# Interface replacements in a nanobody against a DeoR/GntR family regulator

The target is a DeoR/GntR family transcriptional regulator from Gammaproteobacteria.

Target sequence: MSLTELTGNPRHDQLLMLIAERGYMNIDELANLLDVSTQTVRRDIRKLSEQGLITRHHGGAGRGFQRR

Starting nanobody, numbered sequentially along the chain: QVQLVESGGGMVQPGGSLRLSCAASGFTLEELGTMWVRRAPGKGPEWVSTIPRSSGTISYADSVKGRFTISRDNAKNTLYLQMNSLKPEDTALYYCATLSLSSDLLFFHWGQGTQVTVSS

The two are predicted to dock like this:
Amino acid sequence: MSLTELTGNPRHDQLLMLIAERGYMNIDELANLLDVSTQTVRRDIRKLSEQGLITRHHGGAGRGFQRR
Amino acid sequence: QVQLVESGGGMVQPGGSLRLSCAASGFTLEELGTMWVRRAPGKGPEWVSTIPRSSGTISYADSVKGRFTISRDNAKNTLYLQMNSLKPEDTALYYCATLSLSSDLLFFHWGQGTQVTVSS
């Protein structure tokens, strides 16, 4: 799996892969699986959001979405 | 709510071409990044191409560079993947996808996928 071309960070590739395999993942689970702090995961999410790869939703998120 | 519907897949001979479409609803493609992801038989997801929000850089996996082109039609809110010089190893279920965050939960959104089969 190669998202390093998008972000330059192998942990970001791994993060996206974990979410894609399951369809959803909370920050605590990601921190545990990646063996980093939750603050590190939040920083990763912020960087991915600044690149436009993560969209923030308020309320109702996940409803109507398909899970894989 | 976000919906993504992929289409345009089919069976094609090596060297052939296909154009995949992804119709988006519940968001404007210009507002968030979308990407093409594929799953070959027996393998995990492979990122193919990404088109970020309006100011970001389009990118491709090395395995498809020079052969695939991602594009977006904002008037139709539709994402495209033009696939040329197709190889058997491009055989996969292709999804367009986006990732969202609500509270502390990350969701990966994709549709049903569209099958691409490249064989002689």

All structures and effects described here are computed from a structural model and, though plausible, remain untested by experiment.

## CDR3 and neighbouring binder positions

The first mutant changes Leu32 to Ile in CDR1, with Ser100 to Glu and Ser102 to Tyr in CDR3, and predicted binding is improved. Tyr102 lays its ring against target His57, which the small serine only grazed, and Glu100 adds a hydrogen bond to the same histidine. Ile32 meets target Thr55 as leucine did, while binder Thr50 gains contact with target Leu53. This mutant becomes the current lead.

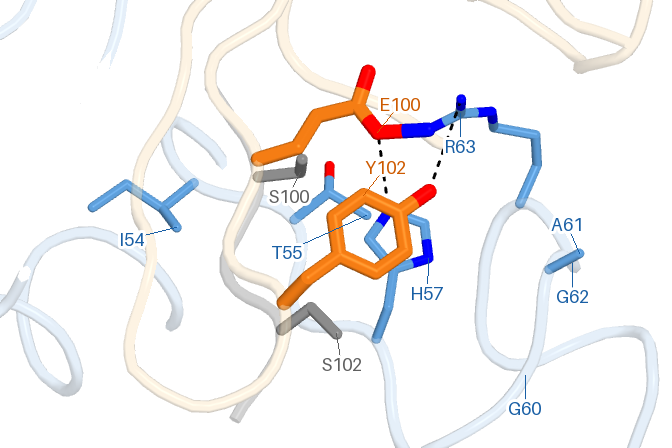
Ser102 to Tyr and Ser100 to Glu near target Thr55, His57 and Arg63, with old side chains gray, new ones orange and target residues blue. Throughout, dashed lines are the polar contacts of just the one model drawn; the text goes by what most predictions agree on, which may be fewer bonds.

Replacing Tyr102 with Thr, together with Asp104 to Leu and Phe108 to Val, is expected to reduce affinity sharply. The model cannot place this mutant reliably, so any explanation rests on the current lead. There, Asp104 forms a salt bridge with target Arg42, and Phe108 covers the helical target residues Ile19 and Ala20. The replacements remove that charge and two aromatic rings at once.

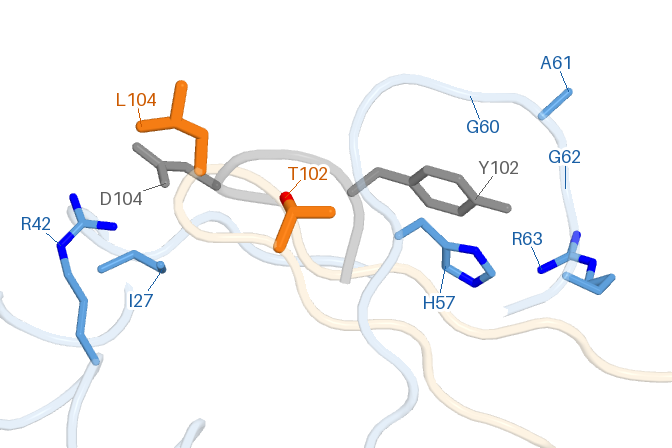
Tyr102 to Thr and Asp104 to Leu, overlaid on the lead's pose near target Ile27, Arg42 and His57.

For Tyr102 to Ser with Leu106 to Gln, the predicted effect is strongly negative, and no dependable complex emerges. Leu106 normally sits among target Ile19, Ile45 and Ile54, its backbone hydrogen-bonded to target Met25. A polar amide probably suits this hydrophobic cluster poorly, and the ring beside target His57 is also gone.

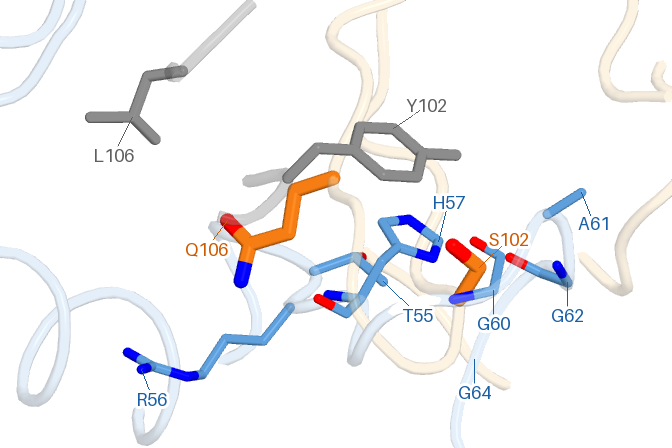
Leu106 to Gln and Tyr102 to Ser, superimposed on the lead's pose with target Thr55, Arg56 and His57.

A mutant carrying Ser59 to Val in CDR2, Glu100 to Asn and Leu106 to Tyr is predicted to bind much worse. Its placement is uncertain. Tyrosine may be too bulky for the space between the target isoleucines, although altering Glu100, the partner of target His57, could also contribute.

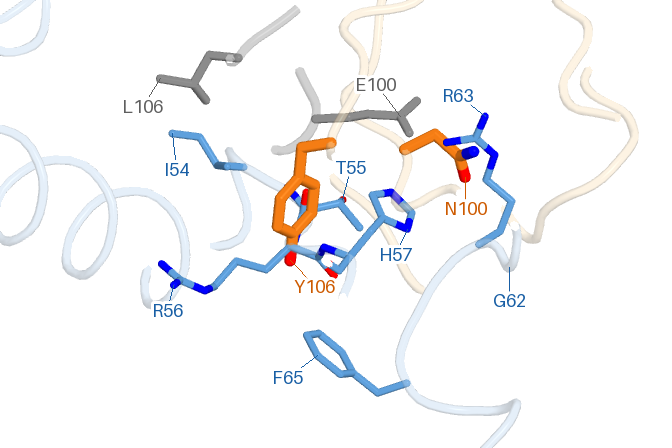
Leu106 to Tyr and Glu100 to Asn, overlaid on the lead's pose near target Ile54 and His57.

With Ile32 to Leu and Glu100 to Ser, predicted binding is essentially unchanged. Leu32 contacts target Thr55 and His57, and the serine also hydrogen-bonds to His57. This mutant differs from the start only by Tyr102, so the tyrosine appears to account for most of the earlier gain. The current lead retains Ile32 and Glu100.

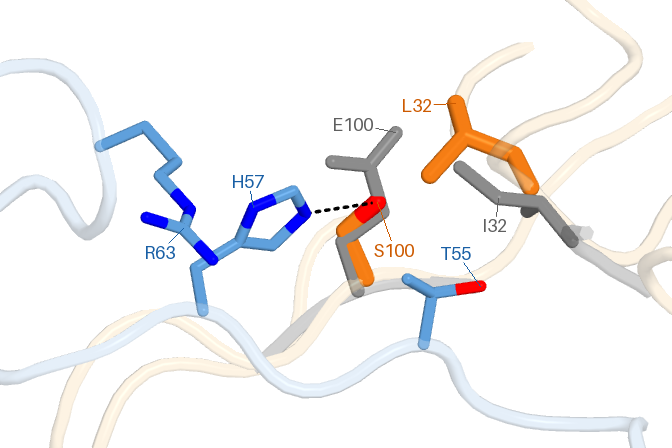
Ile32 to Leu and Glu100 to Ser beside target Thr55, His57 and Arg63.

Combining Gly33 to Phe in CDR1 with Asp104 to Asn reduces predicted binding. Asn104 keeps the backbone hydrogen bond to target Ile27, but offers target Arg42 a neutral hydrogen bond in place of the salt bridge. Phe33 gains contact with target Gly52 and Leu53. The lost charge pairing may outweigh that added surface, or the large ring may itself be unfavorable.

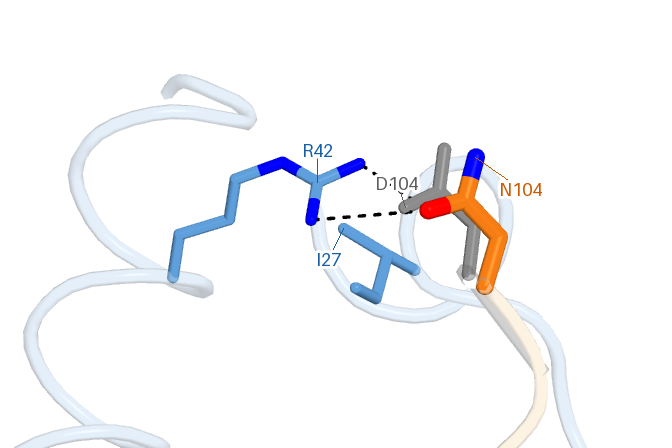
Asp104 to Asn beside target Ile27 and Arg42.

Ile32 to Leu paired with Leu106 to Gly is expected to reduce affinity greatly, and the model settles on no clear binding mode. Since Leu32 is tolerated in an earlier mutant, Gly106 is the likely cause. Glycine offers the target isoleucines no side chain and tends to loosen a loop.

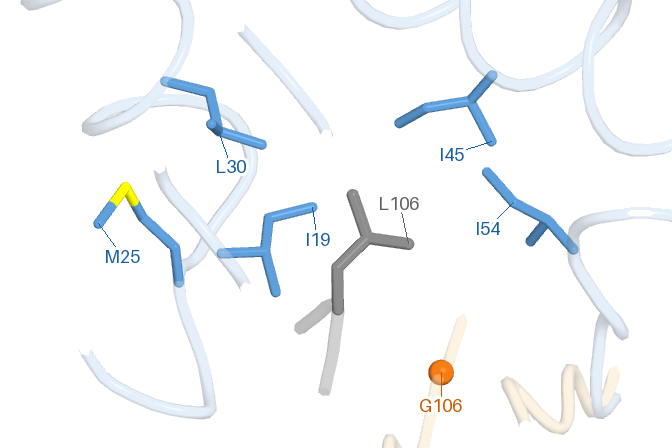
Leu106 to Gly, placed on the lead's pose among target Ile19, Ile45 and Ile54.

The predicted effect of Phe27 to Tyr in CDR1, Ser59 to Glu and Leu106 to Ile is strongly negative, again without a trustworthy complex. In the current lead, Phe27 has no persistent target contact and Ser59 only brushes target Leu6. Isoleucine is hydrophobic but branches closer to the backbone than leucine, so shape may matter at position 106, though the other replacements cannot be excluded.

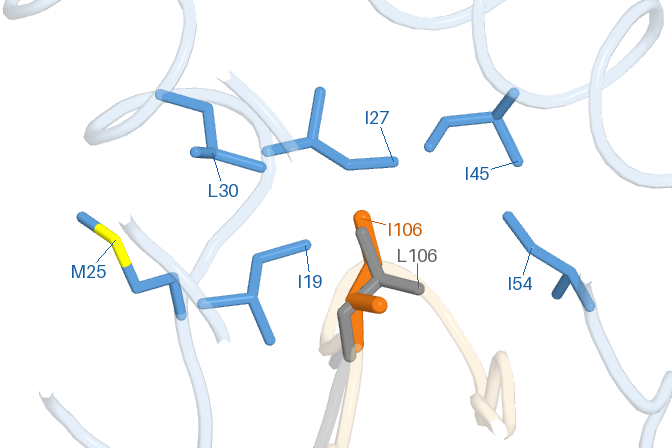
Leu106 to Ile among target Ile19, Met25, Ile45 and Ile54.

Changing Tyr102 to Ser, Leu106 to Gly and Phe108 to Trp greatly reduces predicted binding and leaves the docking unresolved. The side chains that met target His57 and the isoleucine cluster are both removed, so the result says little about tryptophan itself.

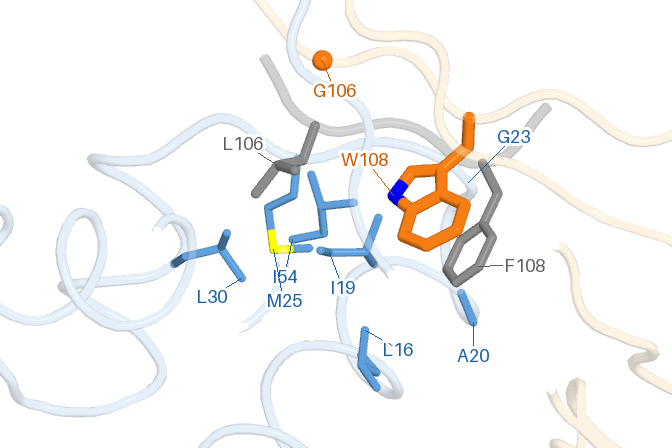
Phe108 to Trp and Leu106 to Gly, overlaid on the lead's pose near target Ile19, Ala20 and Ile54.

## CDR1, CDR3 and the target loop around Ala61

The mutant with Phe27 to Met and Tyr102 to Met is predicted to bind much better and becomes the current lead. Flexible Met102 lies against target Gly60 and Ala61 instead of His57, while Met27 lightly touches target Arg63 and Gly64. In the binder framework, Trp47 gives up target Leu16 but gains contact with target Leu53 and Ser2, including a backbone hydrogen bond to the serine. Binder Ile32 eases away from target Thr55. The gain may reflect this broader reseating and cannot be assigned to either methionine alone.

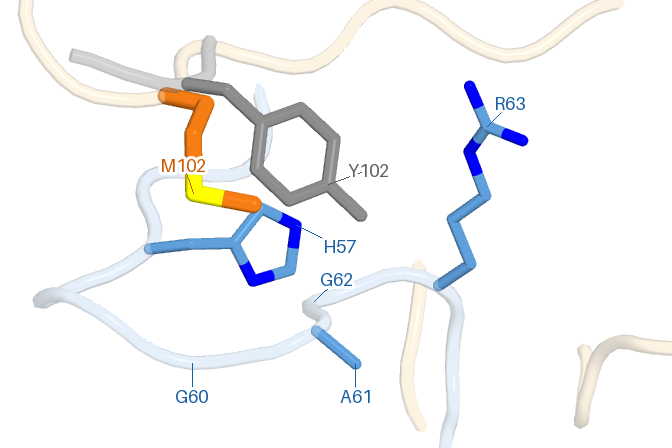
Tyr102 to Met beside target His57, Gly60 and Ala61.

After Ile32 to Gln and Asp104 to Leu, predicted binding is greatly reduced, and no reliable arrangement is found. Ile32 is now only marginally engaged, so the likelier cause is the loss of the carboxylate facing target Arg42.

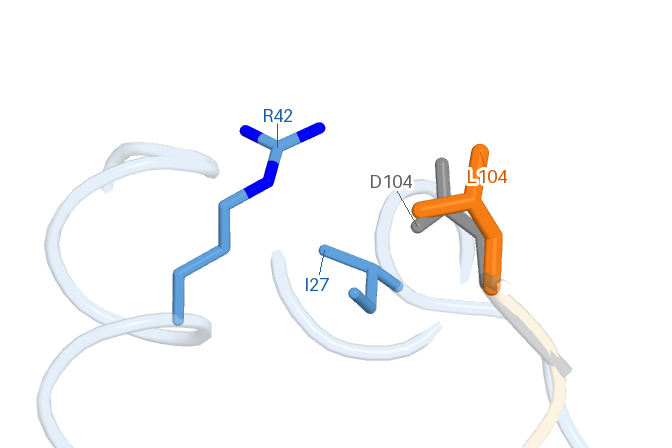
Asp104 to Leu near target Ile27 and Arg42.

Gly33 to Ala with Glu100 to Asp has a strongly negative predicted effect. In the current lead, Glu100 reaches both target His57 and target Arg63; the shorter aspartate holds the histidine but loses the salt bridge to the arginine. Ala33 preserves the backbone hydrogen bond to target Thr55, while binder Trp47 loses its bond to target Ser2. Shorter reach is a plausible factor, but these modest changes do not fully explain so large a drop.

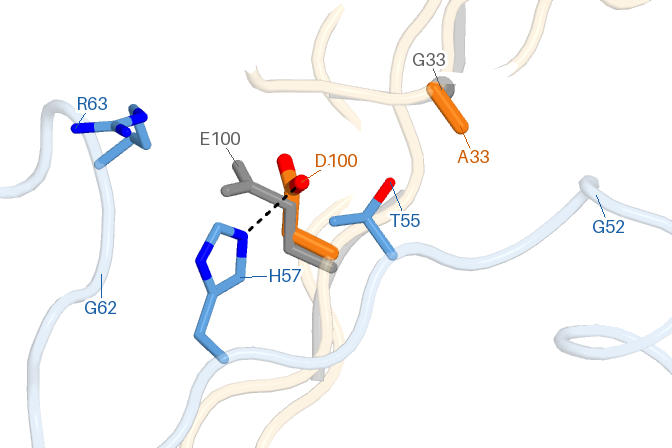
Glu100 to Asp and Gly33 to Ala near target Thr55, His57 and Arg63.

## The target surface around Ile19, Ile27 and Ile54

Together, Ile32 to Tyr, Leu99 to Phe and Leu106 to Ala are expected to reduce affinity severely. Phe99 keeps leucine's contacts with target Ile19 and Ile54 and extends to Leu16 and Ala20, and Tyr32 meets target Thr55. Ala106, however, no longer reaches target Ile45 or Ile54, and the binder shifts. Extra bulk at position 99 apparently cannot substitute for the missing leucine.

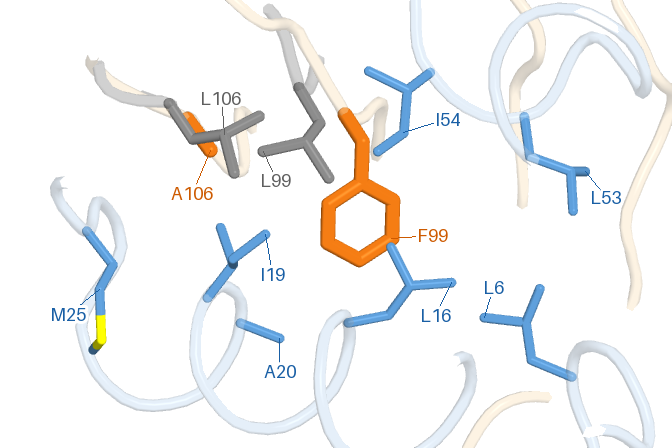
Leu99 to Phe and Leu106 to Ala among target Leu16, Ile19, Ala20 and Ile54.

A mutant combining Glu31 to Leu, Leu106 to Glu and Phe107 to Leu is predicted to bind far worse, with no well-defined position on the target. Burying a carboxylate among isoleucines would be costly, and Leu107 lacks the ring that rested against target Tyr24.

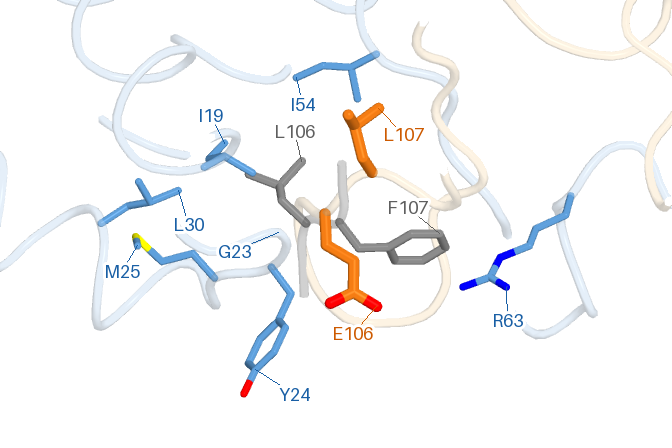
Leu106 to Glu and Phe107 to Leu, superimposed on the lead's pose near target Ile19, Tyr24 and Ile54.

With Ser59 to Asn, Leu101 to Gly and Asp104 to Gly, predicted binding is sharply reduced. The glycines retain the backbone hydrogen bonds to target Thr55, His57 and Ile27, but the contact with target Arg56 and the salt bridge to Arg42 disappear. Position 59 loses target Leu6, and the binder moves. Backbone pairing thus seems insufficient without supporting side chains.

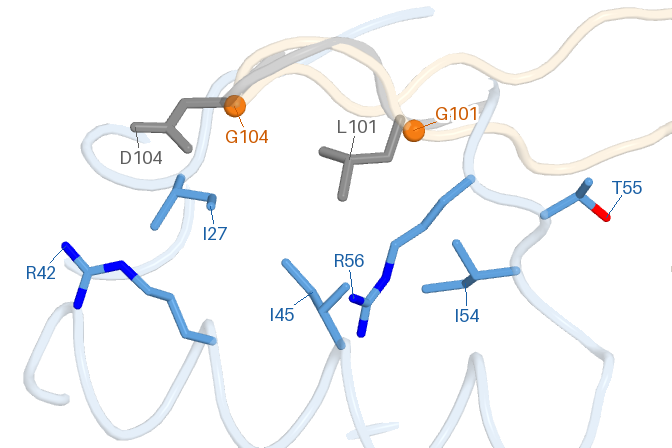
Leu101 to Gly and Asp104 to Gly near target Ile27, Arg42 and Arg56.

For Gly33 to Pro and Leu106 to Arg, the predicted effect is strongly negative, and the bound geometry is uncertain. Arginine would bring a long, charged side chain into the hydrophobic cluster. Proline restricts the backbone and could disturb the hydrogen bond to target Thr55.

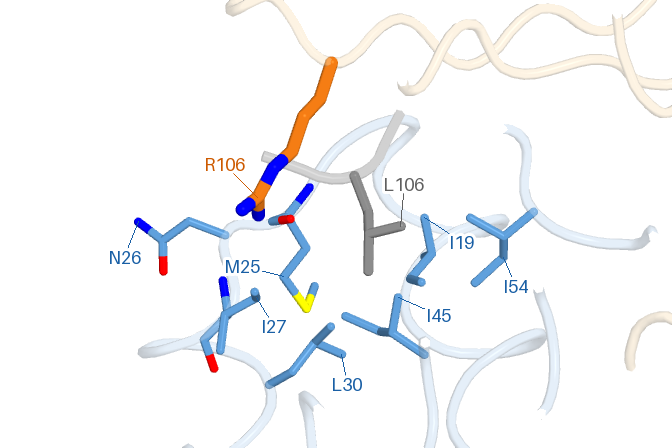
Leu106 to Arg, overlaid on the lead's pose among target Ile19, Ile45 and Ile54.

## The target strands at His57 and Tyr24

Thr28 to Ala, Arg53 to Lys and Glu100 to Arg are together expected to reduce affinity. Binder positions 28 and 53 have little or no target contact before or after. Arg100 still hydrogen-bonds to target His57 but, being positive, cannot form the salt bridge with Arg63. The binder shifts, and its Trp47 loses target Ser2 and Leu53. As with Asp100, the missing charge pair probably contributes.

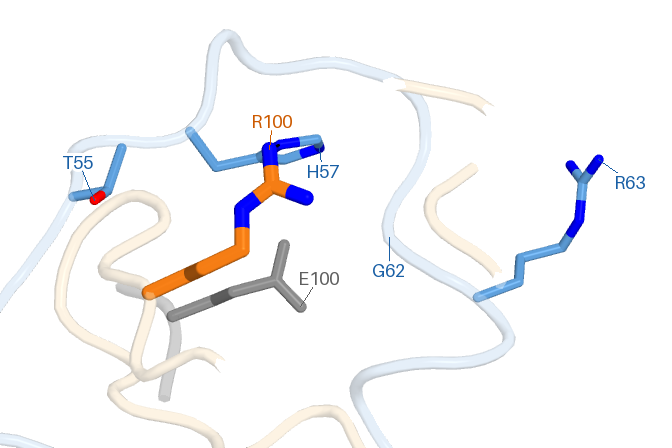
Glu100 to Arg beside target His57 and Arg63.

Met102 to Tyr with Leu105 to Val is expected to enhance affinity, and both replacements are kept. Tyr102 now spans target His57, Ala61, Gly62 and Arg63, linking strand and loop where methionine met only the loop. Val105 stays against target Asn26 and exchanges Met25 for Tyr24. The broad ring may suit the reseated binder, but its effect is not separated from that of the valine.

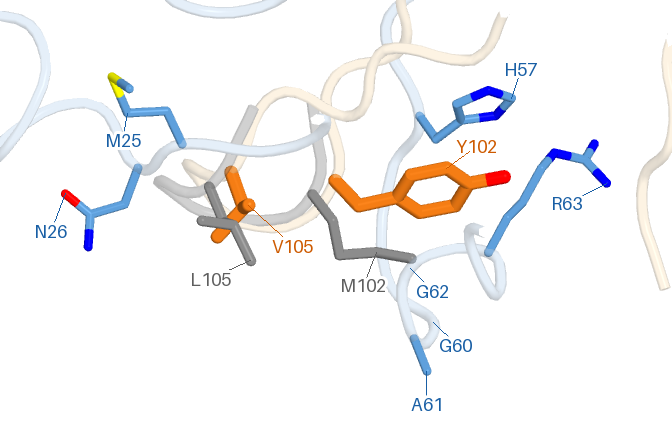
Met102 to Tyr and Leu105 to Val near target Asn26, His57, Ala61 and Arg63.

## The whole interface

This last mutant is the best overall, with a confidently modelled interface and much better predicted binding than the start. It carries Phe27 to Met, Leu32 to Ile, Ser100 to Glu, Ser102 to Tyr and Leu105 to Val.

Final nanobody: QVQLVESGGGMVQPGGSLRLSCAASGMTLEEIGTMWVRRAPGKGPEWVSTIPRSSGTISYADSVKGRFTISRDNAKNTLYLQMNSLKPEDTALYYCATLELYSDVLFFHWGQGTQVTVSS

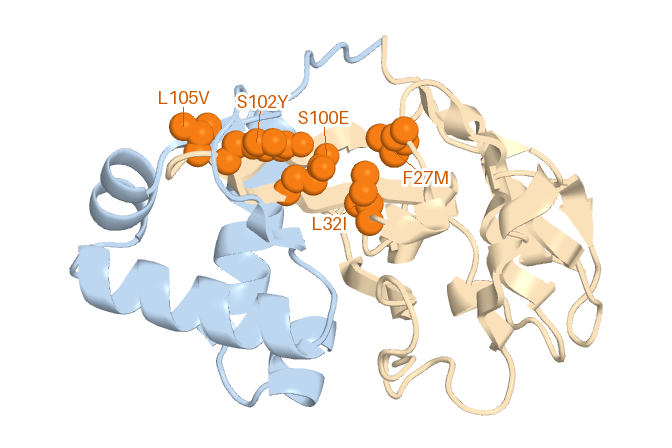
The final complex, with the target pale blue, the binder pale orange and side chains that differ from the start as orange spheres.

The predictions favor a CDR3 that pairs its backbone with two target segments, Gly23 to Ile27 and Thr55 to His57, and fills the adjoining hydrophobic surface with Leu99, Leu106 and Phe108. Around that core they favor Asp104 opposite target Arg42 and, once target Arg63 is within reach, Glu100. Position 102 does well with a large side chain, tyrosine or methionine, while framework Trp47 extends the interface to target Ser2 and Leu53.

The predictions argue against neutralizing Asp104, stripping CDR3 side chains down to glycine and, less clearly, enlarging Gly33. Above all, they favor keeping Leu106. Although it is never replaced alone, every mutant with a smaller, aromatic, polar, charged or differently branched residue there is predicted to bind far worse.